# Shaping a minibinder for Bacillus anthracis IF-3

The starting design is a 66-residue minibinder with three helices and no reliably predicted way of sitting on its target, translation initiation factor IF-3 from Bacillus anthracis. Every structure and outcome here is computed, and none comes from an assay.

Target sequence: MMINEQIRAREVRLVGANGDQLGIKSRNDALDLAANLNLDLVLVAPNAKPPVCRIMDYGKFRFEQQKKEKEQRKNQKVISMKEVRLSPTIDEHDFNTKLRNAIKFLEKGDKVKASIRFKGRAITHKEIGQRVLDRFSEACAEVSTIESKPKMEGRSMFLVLAPKNDK

Starting binder: PPPTPAERRKILLDELLFLLGLGGSTRQQQEELIFIIEYDARHAGDSPEMRQVIRAAEAALARVRQ

In silico complex, binder last:
């Protein structure tokens, strides 16, 4: 992120140190406000009109962000990706068996790659596989987010589901 | 007077929605904005309201990373 004198915009929308909206300020007024608080002016949305800046202690923020990321790596179990293979013509019993396994993996914190391999002329009817994968991802929606939408790789169609973080 | 925890929650959630709704942001820029909201909530004092803000920020981060 660009900070302080690196910011060249003439006017900015300013967010205060507490997250409150301070309105549109000139670059110099925004810099003065940050300096008077012994804080930094941080360009948080450079493509907004006007650009959005925030007052904060950027060094402290970066240090705590890096510390949090290090702690997440330390506490993170080995995250694996489990593959669940489906048929484009999968019956309901086999589908539900694969689904229960996928939900179990997602609840353990693993990613799930659901894939369909097209054999022979089945590759000319990819829409059937698309429907199976869409149904599978919808059935997992309470415990997952879609990390990768269904796409083809060679003769296989696959998607990737990631476990939800909101527990 | 300083805002109540509920007023602070509204300010931070409104800020989160405003900043993520801006066009032209990269995924990395959106992640940095979400981290800023979470940082503010962690430094606003422990409360059920700030825990809700933290959970909303982490949910938003998961969506951006997909």
């Amino acid at each position: 992120m660009m900070i302080n004198e690196q910011i060249r915009a003439r006017e900015v929308r300013l967010v205060g140190a507490n997250g409150d909206q301070l309105g549109i300020k000139s670059r110099n007024d925004a810099l003065d406000l940050a300096a008077n608080l012994n804080l930094d002016l941080v360009l948080v949305a450079p493509n907004a009109k006007p650009p959005v800046c925030r007052i904060m202690d950027y060094g402290k923020f970066r240090f705590e962000q890096q510390k949090k990321e290090k702690e997440q790596r330390k506490n993170q179990k080995v995250i694996s990706m489990k593959e669940v293979r489906l048929s484009p013509t999968i019956d309901e019993h086999d589908f539900n068996t694969k689904l229960r396994n996928a939900i179990k993996f997602l609840e353990k914190g693993d990613k799930v790659k659901a894939s369909i391999r097209f054999k022979g002329r089945a590759i000319t009817h990819k829409e059937i596989g698309q429907r199976v994968l869409d149904r599978f991802s919808e059935a997992c929606a309470e415990v997952s987010t879609i990390e990768s939408k269904p796409k083809m790789e060679g003769r296989s169609m696959f998607l990737v589901l990631a476990p939800k973080n909101d527990k | 007077p300083p805002p109540t925890p509920a007023e602070r929650r509204k300010i931070l959630l409104d800020e989160l929605l405003f900043l993520l709704g801006l066009g032209g942001s990269t995924r990395q820029q959106q992640e940095e904005l979400i981290f800023i909201i979470e940082y503010d909530a962690r430094h606003a004092g422990d409360s059920p309201e700030m825990r809700q803000v933290i959970r909303a920020a982490e949910a938003a981060l998961a969506r951006v990373r997909q």

Each mutant is built on the current lead, the best design so far, and compared with it. Substitutions are always in the binder, and target residues are labelled as such.

## 1. Phe18 to Ala

Phe18 to Ala removes an aromatic ring from helix 1, where its partners are unknown. The predicted outcome for binding is a decline. The mutant has no dependable pose either, so contacts cannot explain the result, and Phe18 stays.

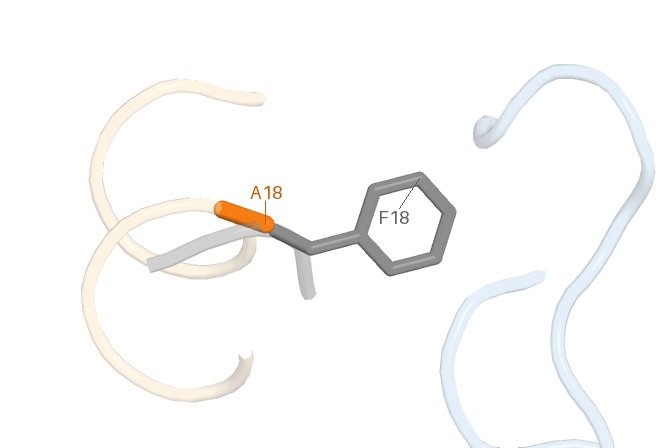
Phe18 to Ala, with the earlier binder overlaid on the new pose: the old side chain is gray, the new one orange, and target residues, otherwise blue, are too distant to draw. Here and below, any dashes link polar atoms that lie close in one sampled model; the discussion ignores those that don't recur across predictions.

## 2. Ile11 to Tyr

Ile11, also in helix 1, has no assignable contacts. Should Tyr replace it, the target is expected to be held more weakly. The binder's placement remains uncertain, leaving no structural explanation, and the starting design is still the current lead.

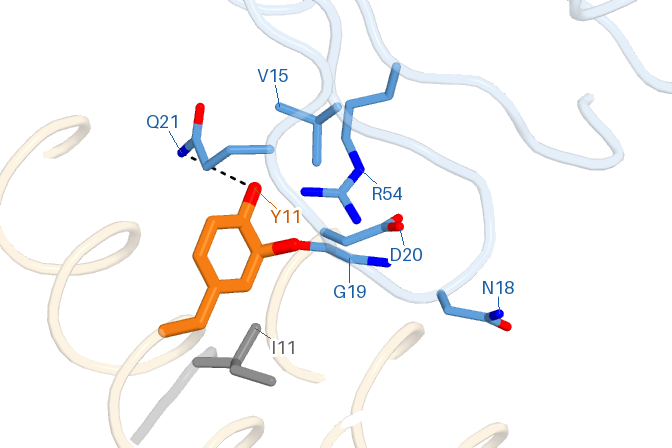
Ile11 to Tyr, with target Val15, Asn18, Gly19, Asp20, Gln21 and Arg54.

## 3. Glu58 to Asp

Glu58 to Asp shortens an acidic side chain in helix 3 whose partners are unknown. In this mutant, the modelled bond with the target is stronger than in the current lead. A credible pose emerges, yet Asp58 makes no lasting contact with the target, so the effect may be indirect. The substitution is carried forward.

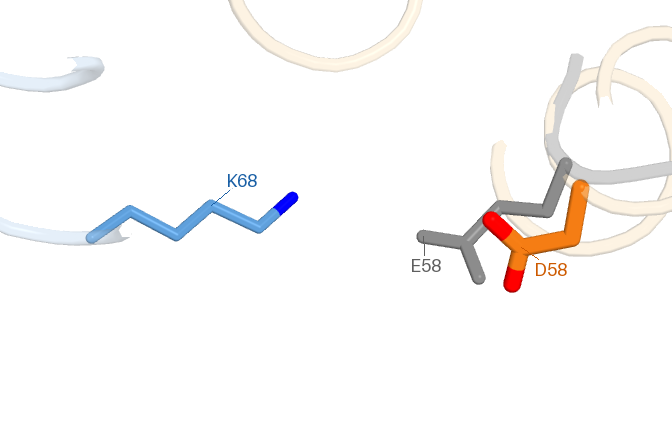
Glu58 to Asp, with target Lys68.

## 4. Leu22 to Ile

Leu22, in the loop after helix 1, rests against target Val52. With Leu22 to Ile, the binder's predicted hold is about the same. Ile22 reaches target Ala45 and Ala48 as well as Val52, but the two equally sized side chains probably bury a similar surface. Leu22 stays.

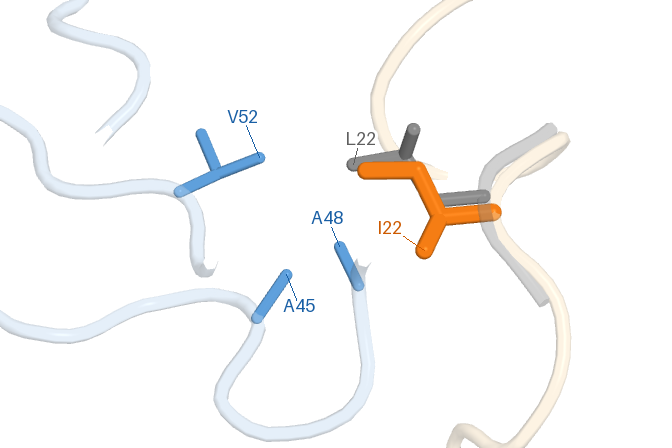
Leu22 to Ile, with target Ala45, Ala48 and Val52.

## 5. Phe35 to Leu

Phe35 in helix 2 lies against target Phe61. Modelled here is Phe35 to Leu, which appears to leave binding essentially unaffected. Leu35 keeps that partner and adds target Gln65, while helix 1 gains some contacts and loses others. A ring seems unnecessary for this hydrophobic contact, though the current lead keeps Phe35.

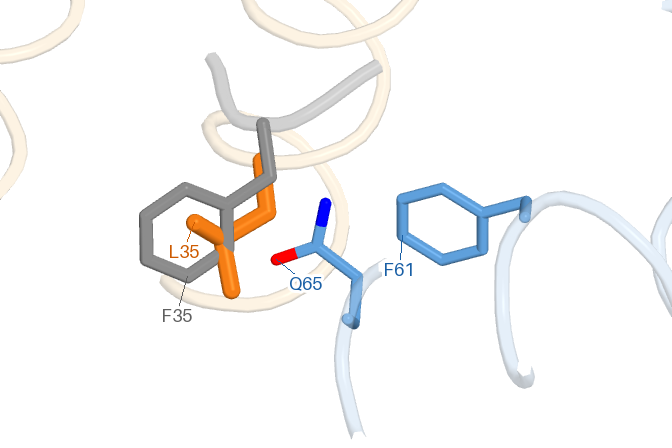
Phe35 to Leu, with target Phe61 and Gln65.

## 6. Leu33 to Val

Leu33 to Val trims a helix 2 side chain that presses on target Val44. The computed outcome for binding is a large improvement, and this mutant becomes the current lead.

Val33 only grazes target Met1 and Val44. However, binder Leu19 now meets target Val44 and Val52, and binder Leu22 reaches target Ala48. The shorter side chain may let neighbouring parts of the binder settle onto this hydrophobic surface.

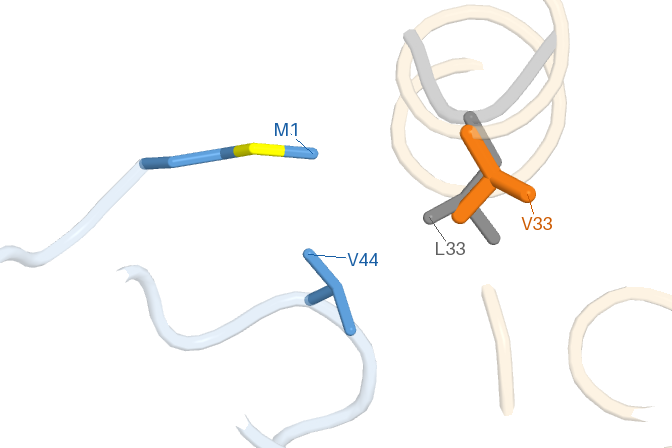
Leu33 to Val, with target Met1 and Val44.

## 7. Gly23 to Glu and Asp40 to Thr

Gly23 in the loop brushes target Asn47, and Asp40 in helix 2 forms a salt bridge with target Arg54. Should they become Glu and Thr, the target is predicted to be held more weakly.

Glu23 still only skims target Asn47. Thr40 hydrogen-bonds to target Arg54 and touches target Asn18. Helix 2 gains other contacts, but binder Glu15 and Phe18 lose some. Those losses or the missing salt bridge may be responsible, and the pair is set aside.

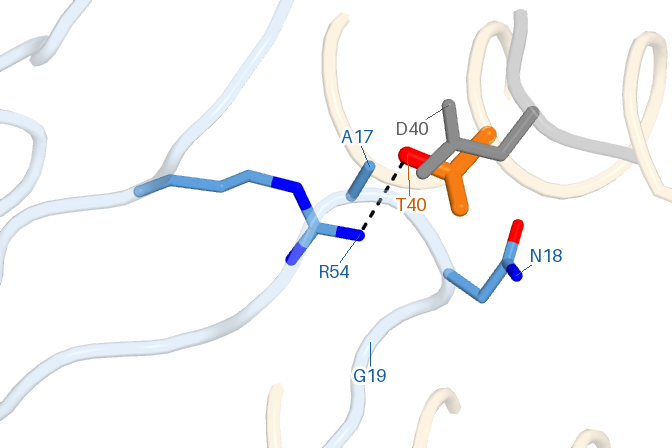
Asp40 to Thr, with target Ala17, Asn18, Gly19 and Arg54.

## 8. Ile11 to Tyr and Glu32 to Phe

Ile11 sits against target Gly19, and Glu32 in helix 2 touches target Met1. In the mutant with Tyr11 and Phe32, the computed bond is about as strong as in the current lead.

Phe32 spreads across target Met1, Val42, Val44, Tyr58 and Phe61, a hydrophobic patch suited to a ring. Tyr11 finds no steady partner, and binder Glu15 trades its packing for a salt bridge with target Arg13. Gains and losses may cancel. Neither substitution is kept.

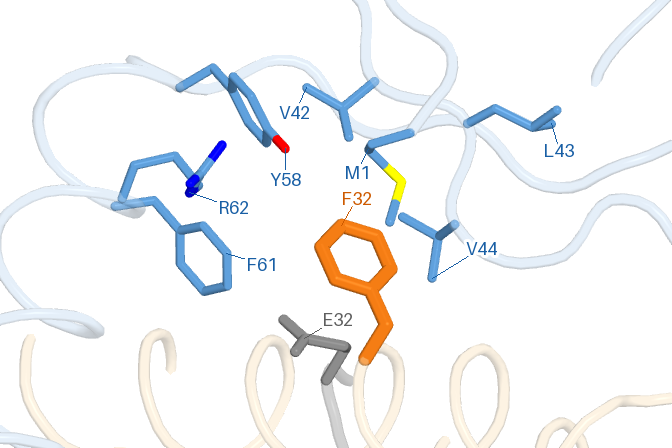
Glu32 to Phe, with target residues including Met1, Val42, Val44, Tyr58 and Phe61.

## 9. Leu19 to Phe, Gln29 to Glu and Glu32 to Phe

Leu19 in helix 1 contacts target Val44 and Val52. In helix 2, Gln29 rests on target Pro46 and Glu32 on target Met1. With Phe19, Glu29 and Phe32 in their places, the predicted hold tightens, and all three are carried forward.

Phe19 adds target Val15, Glu29 stays on target Pro46, and Phe32 again covers the hydrophobic patch. Burying more nonpolar surface plausibly outweighs the contacts lost by the binder's loop, although no single substitution can take the credit.

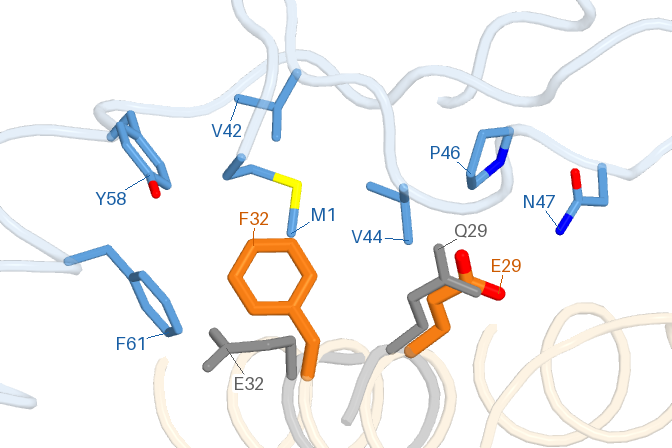
Glu32 to Phe and Gln29 to Glu, with target residues including Met1, Val44, Pro46, Tyr58 and Phe61.

## 10. Glu15 to Thr, Glu29 to Gln and Phe32 to Asp

Glu15 in helix 1 touches target Val15 and Gly19 and forms a salt bridge with target Arg54. Glu29 meets target Pro46, and Phe32 covers the patch. Modelling Thr15, Gln29 and Asp32 together suggests severely impaired binding.

Thr15 disengages and Asp32 retains only target Met1, though Gln29 adds a hydrogen bond to target Asn47. Losing the salt bridge and uncovering the patch are both likely costs. The mutant is dropped.

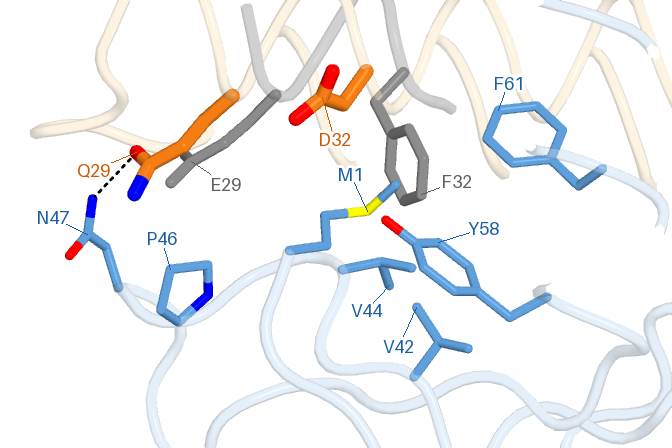
Phe32 to Asp and Glu29 to Gln, with target residues including Met1, Pro46, Asn47, Tyr58 and Phe61.

## 11. Glu29 to Ile

Glu29 to Ile puts a branched hydrophobic residue where the acid touches target Pro46. The predicted outcome for binding is a steep decline, so Glu29 stays.

Ile29 keeps that contact, but binder Phe19 loses target Val15 and binder Phe32 loses target Val44. Position 29 may need a flexible, polar side chain for both rings to sit fully against the target.

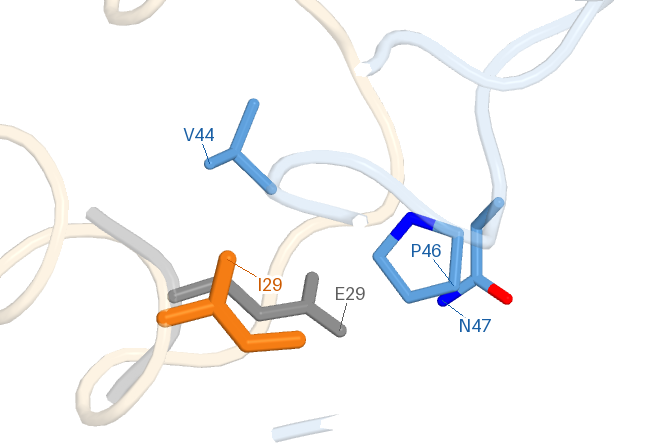
Glu29 to Ile, with target Val44, Pro46 and Asn47.

## 12. Phe32 to Met

Phe32 spans target Met1, Val42, Val44, Tyr58 and Phe61. Should Met take its place, the target is expected to be held about equally tightly.

Met32 keeps target Met1, Tyr58 and Phe61, and contacts appear elsewhere, including a hydrogen bond from the backbone of binder Gly24 to target Asn47. Hydrophobic bulk seems to matter more here than aromaticity. The current lead keeps Phe32.

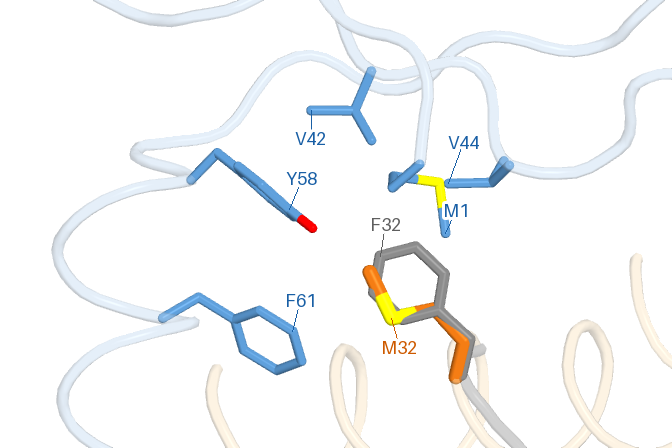
Phe32 to Met, with target Met1, Val42, Val44, Tyr58 and Phe61.

## 13. Gly23 to Glu and Asp40 to Thr

In the current lead, Gly23 has no regular partner and Asp40 forms its salt bridge with target Arg54. In the mutant with Glu23 and Thr40, the modelled bond with the target is stronger, and both are carried forward.

Glu23 stays free, and Thr40 hydrogen-bonds to target Arg54. Binder Val33 settles onto target Val44, and binder Tyr39 reaches target Lys60. The same pair fared worse in mutant 7, so its value apparently depends on the substitutions since adopted at positions 19, 29 and 32.

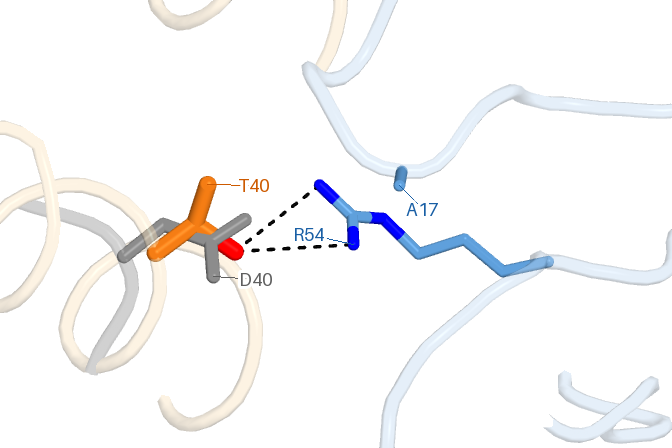
Asp40 to Thr, with target Ala17 and Arg54.

## 14. Phe18 to Leu, Glu29 to Leu and Phe32 to Arg

Phe18 lies against target Arg13 and Val52, Glu29 against target Pro46, and Phe32 on the hydrophobic patch. With Leu18, Leu29 and Arg32, the computed hold loosens sharply.

The binder can no longer be placed reliably. A charge facing the patch is one plausible cause, and another nonpolar residue at position 29 is a second, but the effects cannot be separated. None of the three is kept.

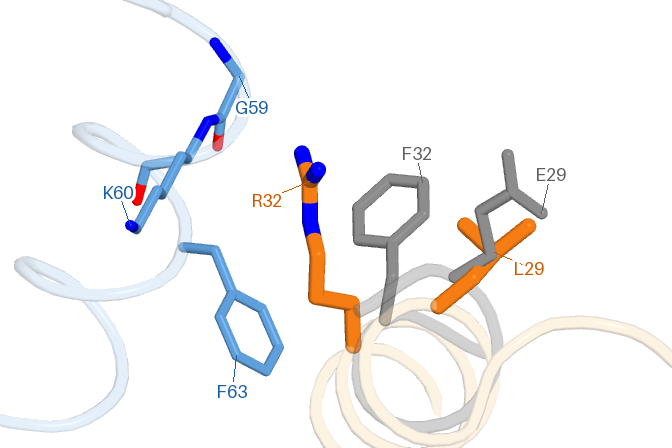
Phe32 to Arg and Glu29 to Leu, with the earlier binder overlaid on the new pose beside target Gly59, Lys60 and Phe63.

## 15. Leu22 to Met

Leu22 touches target Ala48. Modelled here is Leu22 to Met, which appears to impair binding greatly. No trustworthy pose remains, so contacts offer no explanation. Since Ile was tolerated in an earlier lead, the loop may prefer a branched side chain to a long, flexible one. Leu22 stays.

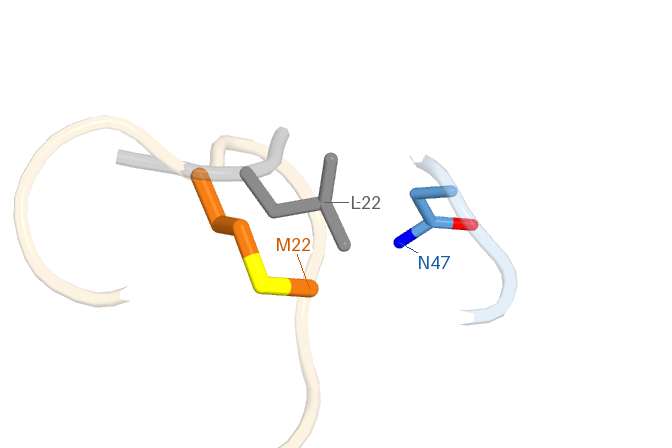
Leu22 to Met, with the earlier binder overlaid on the new pose beside target Asn47.

## 16. Phe32 to Met and Ile36 to Lys

Phe32 covers the patch, and Ile36, one turn along helix 2, contacts target Arg54, Met56 and Phe61. They become Met and Lys. The predicted outcome for binding is a large decline, and the mutant, which lacks a defined pose, is dropped.

Met32 alone was tolerated in the previous lead, so suspicion falls on Lys36. It would bring a positive charge next to target Arg54 and into otherwise hydrophobic surroundings.

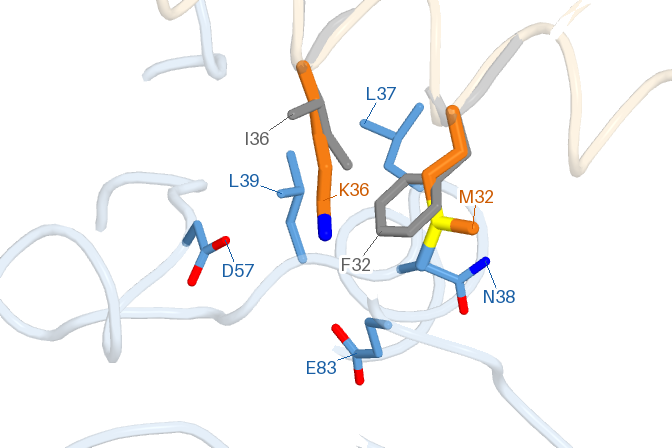
Phe32 to Met and Ile36 to Lys, with the earlier binder overlaid on the new pose beside target Leu37, Asn38, Leu39, Asp57 and Glu83.

## 17. Phe18 to Leu, Phe32 to Asn and Glu38 to Leu

Phe18 meets target Arg13 and Val52, Phe32 covers the patch, and Glu38 in helix 2 forms a salt bridge with target Lys68. Should Leu18, Asn32 and Leu38 be adopted, the target is predicted to be held more weakly.

Leu18 touches target Gln21 instead, Asn32 keeps only target Met1, and Leu38 has no steady partner. Each gives up an interaction, so any could contribute. The current lead stands.

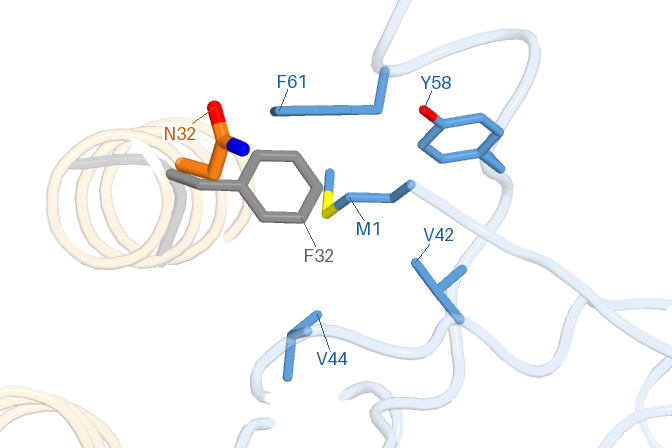
Phe32 to Asn, with target Met1, Val42, Val44, Tyr58 and Phe61.

## 18. Phe18 to Gln and Val33 to Leu

Phe18 rests on target Arg13 and Val52, and Val33 on target Val44. In the mutant with Gln18 and Leu33, the computed bond is far weaker than in the current lead.

Leu33 still meets target Val44, but Gln18 loses touch and the binder shifts. Binder Arg9 engages target Asn18, Gly19 and Asp20, while binder Ile11 leaves that loop. Both the missing ring and the extra bulk at position 33 probably hurt, consistent with mutants 1 and 6. Neither substitution is kept.

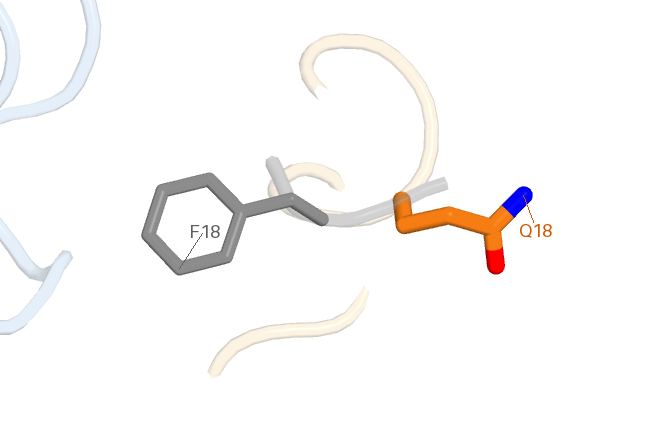
Phe18 to Gln, with the earlier binder overlaid on the new pose and no target residue near enough to draw.

## The best design and what IF-3 wants

The best design is mutant 13, which carries Leu19 to Phe, Gly23 to Glu, Gln29 to Glu, Glu32 to Phe, Leu33 to Val, Asp40 to Thr and Glu58 to Asp. Its predicted binding is far better than that of the starting design, and its interface is modelled with confidence.

Final binder: PPPTPAERRKILLDELLFFLGLEGSTRQEQEFVIFIIEYTARHAGDSPEMRQVIRAADAALARVRQ

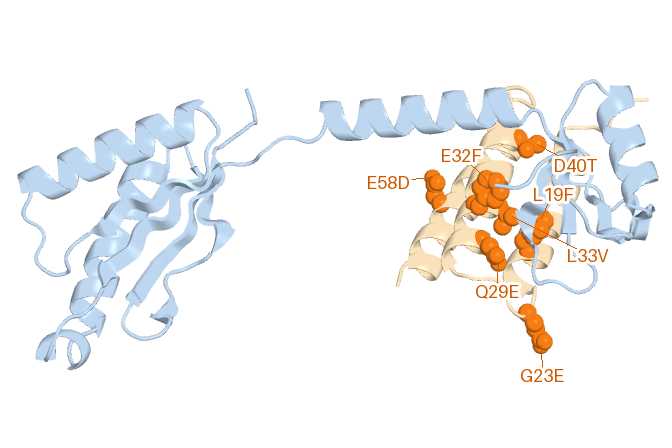
The final complex, with the target pale blue, the binder pale orange and side chains that differ from the start as orange spheres.

The predictions favor a hydrophobic face built from helices 1 and 2. Binder Phe18 and Phe19 together cover target Arg13, Val15, Val44 and Val52. Position 32 suits a large nonpolar residue, Phe or Met, against target Met1, Tyr58 and Phe61, supported by Ile36 and by Phe or Leu at 35. Shape also counts, with Val preferred to Leu at 33, and Leu or Ile to Met at 22.

Around that face, the favored design pairs binder Glu15 and Thr40 with target Arg54, binder Glu38 with target Lys68, and binder His43 with target Glu64, though none of these polar contacts was tested alone. The predictions argue against nonpolar residues at 29 and, mostly from combined substitutions, against removing the ring at 18, placing polar or charged residues at 32, or putting Lys at 36.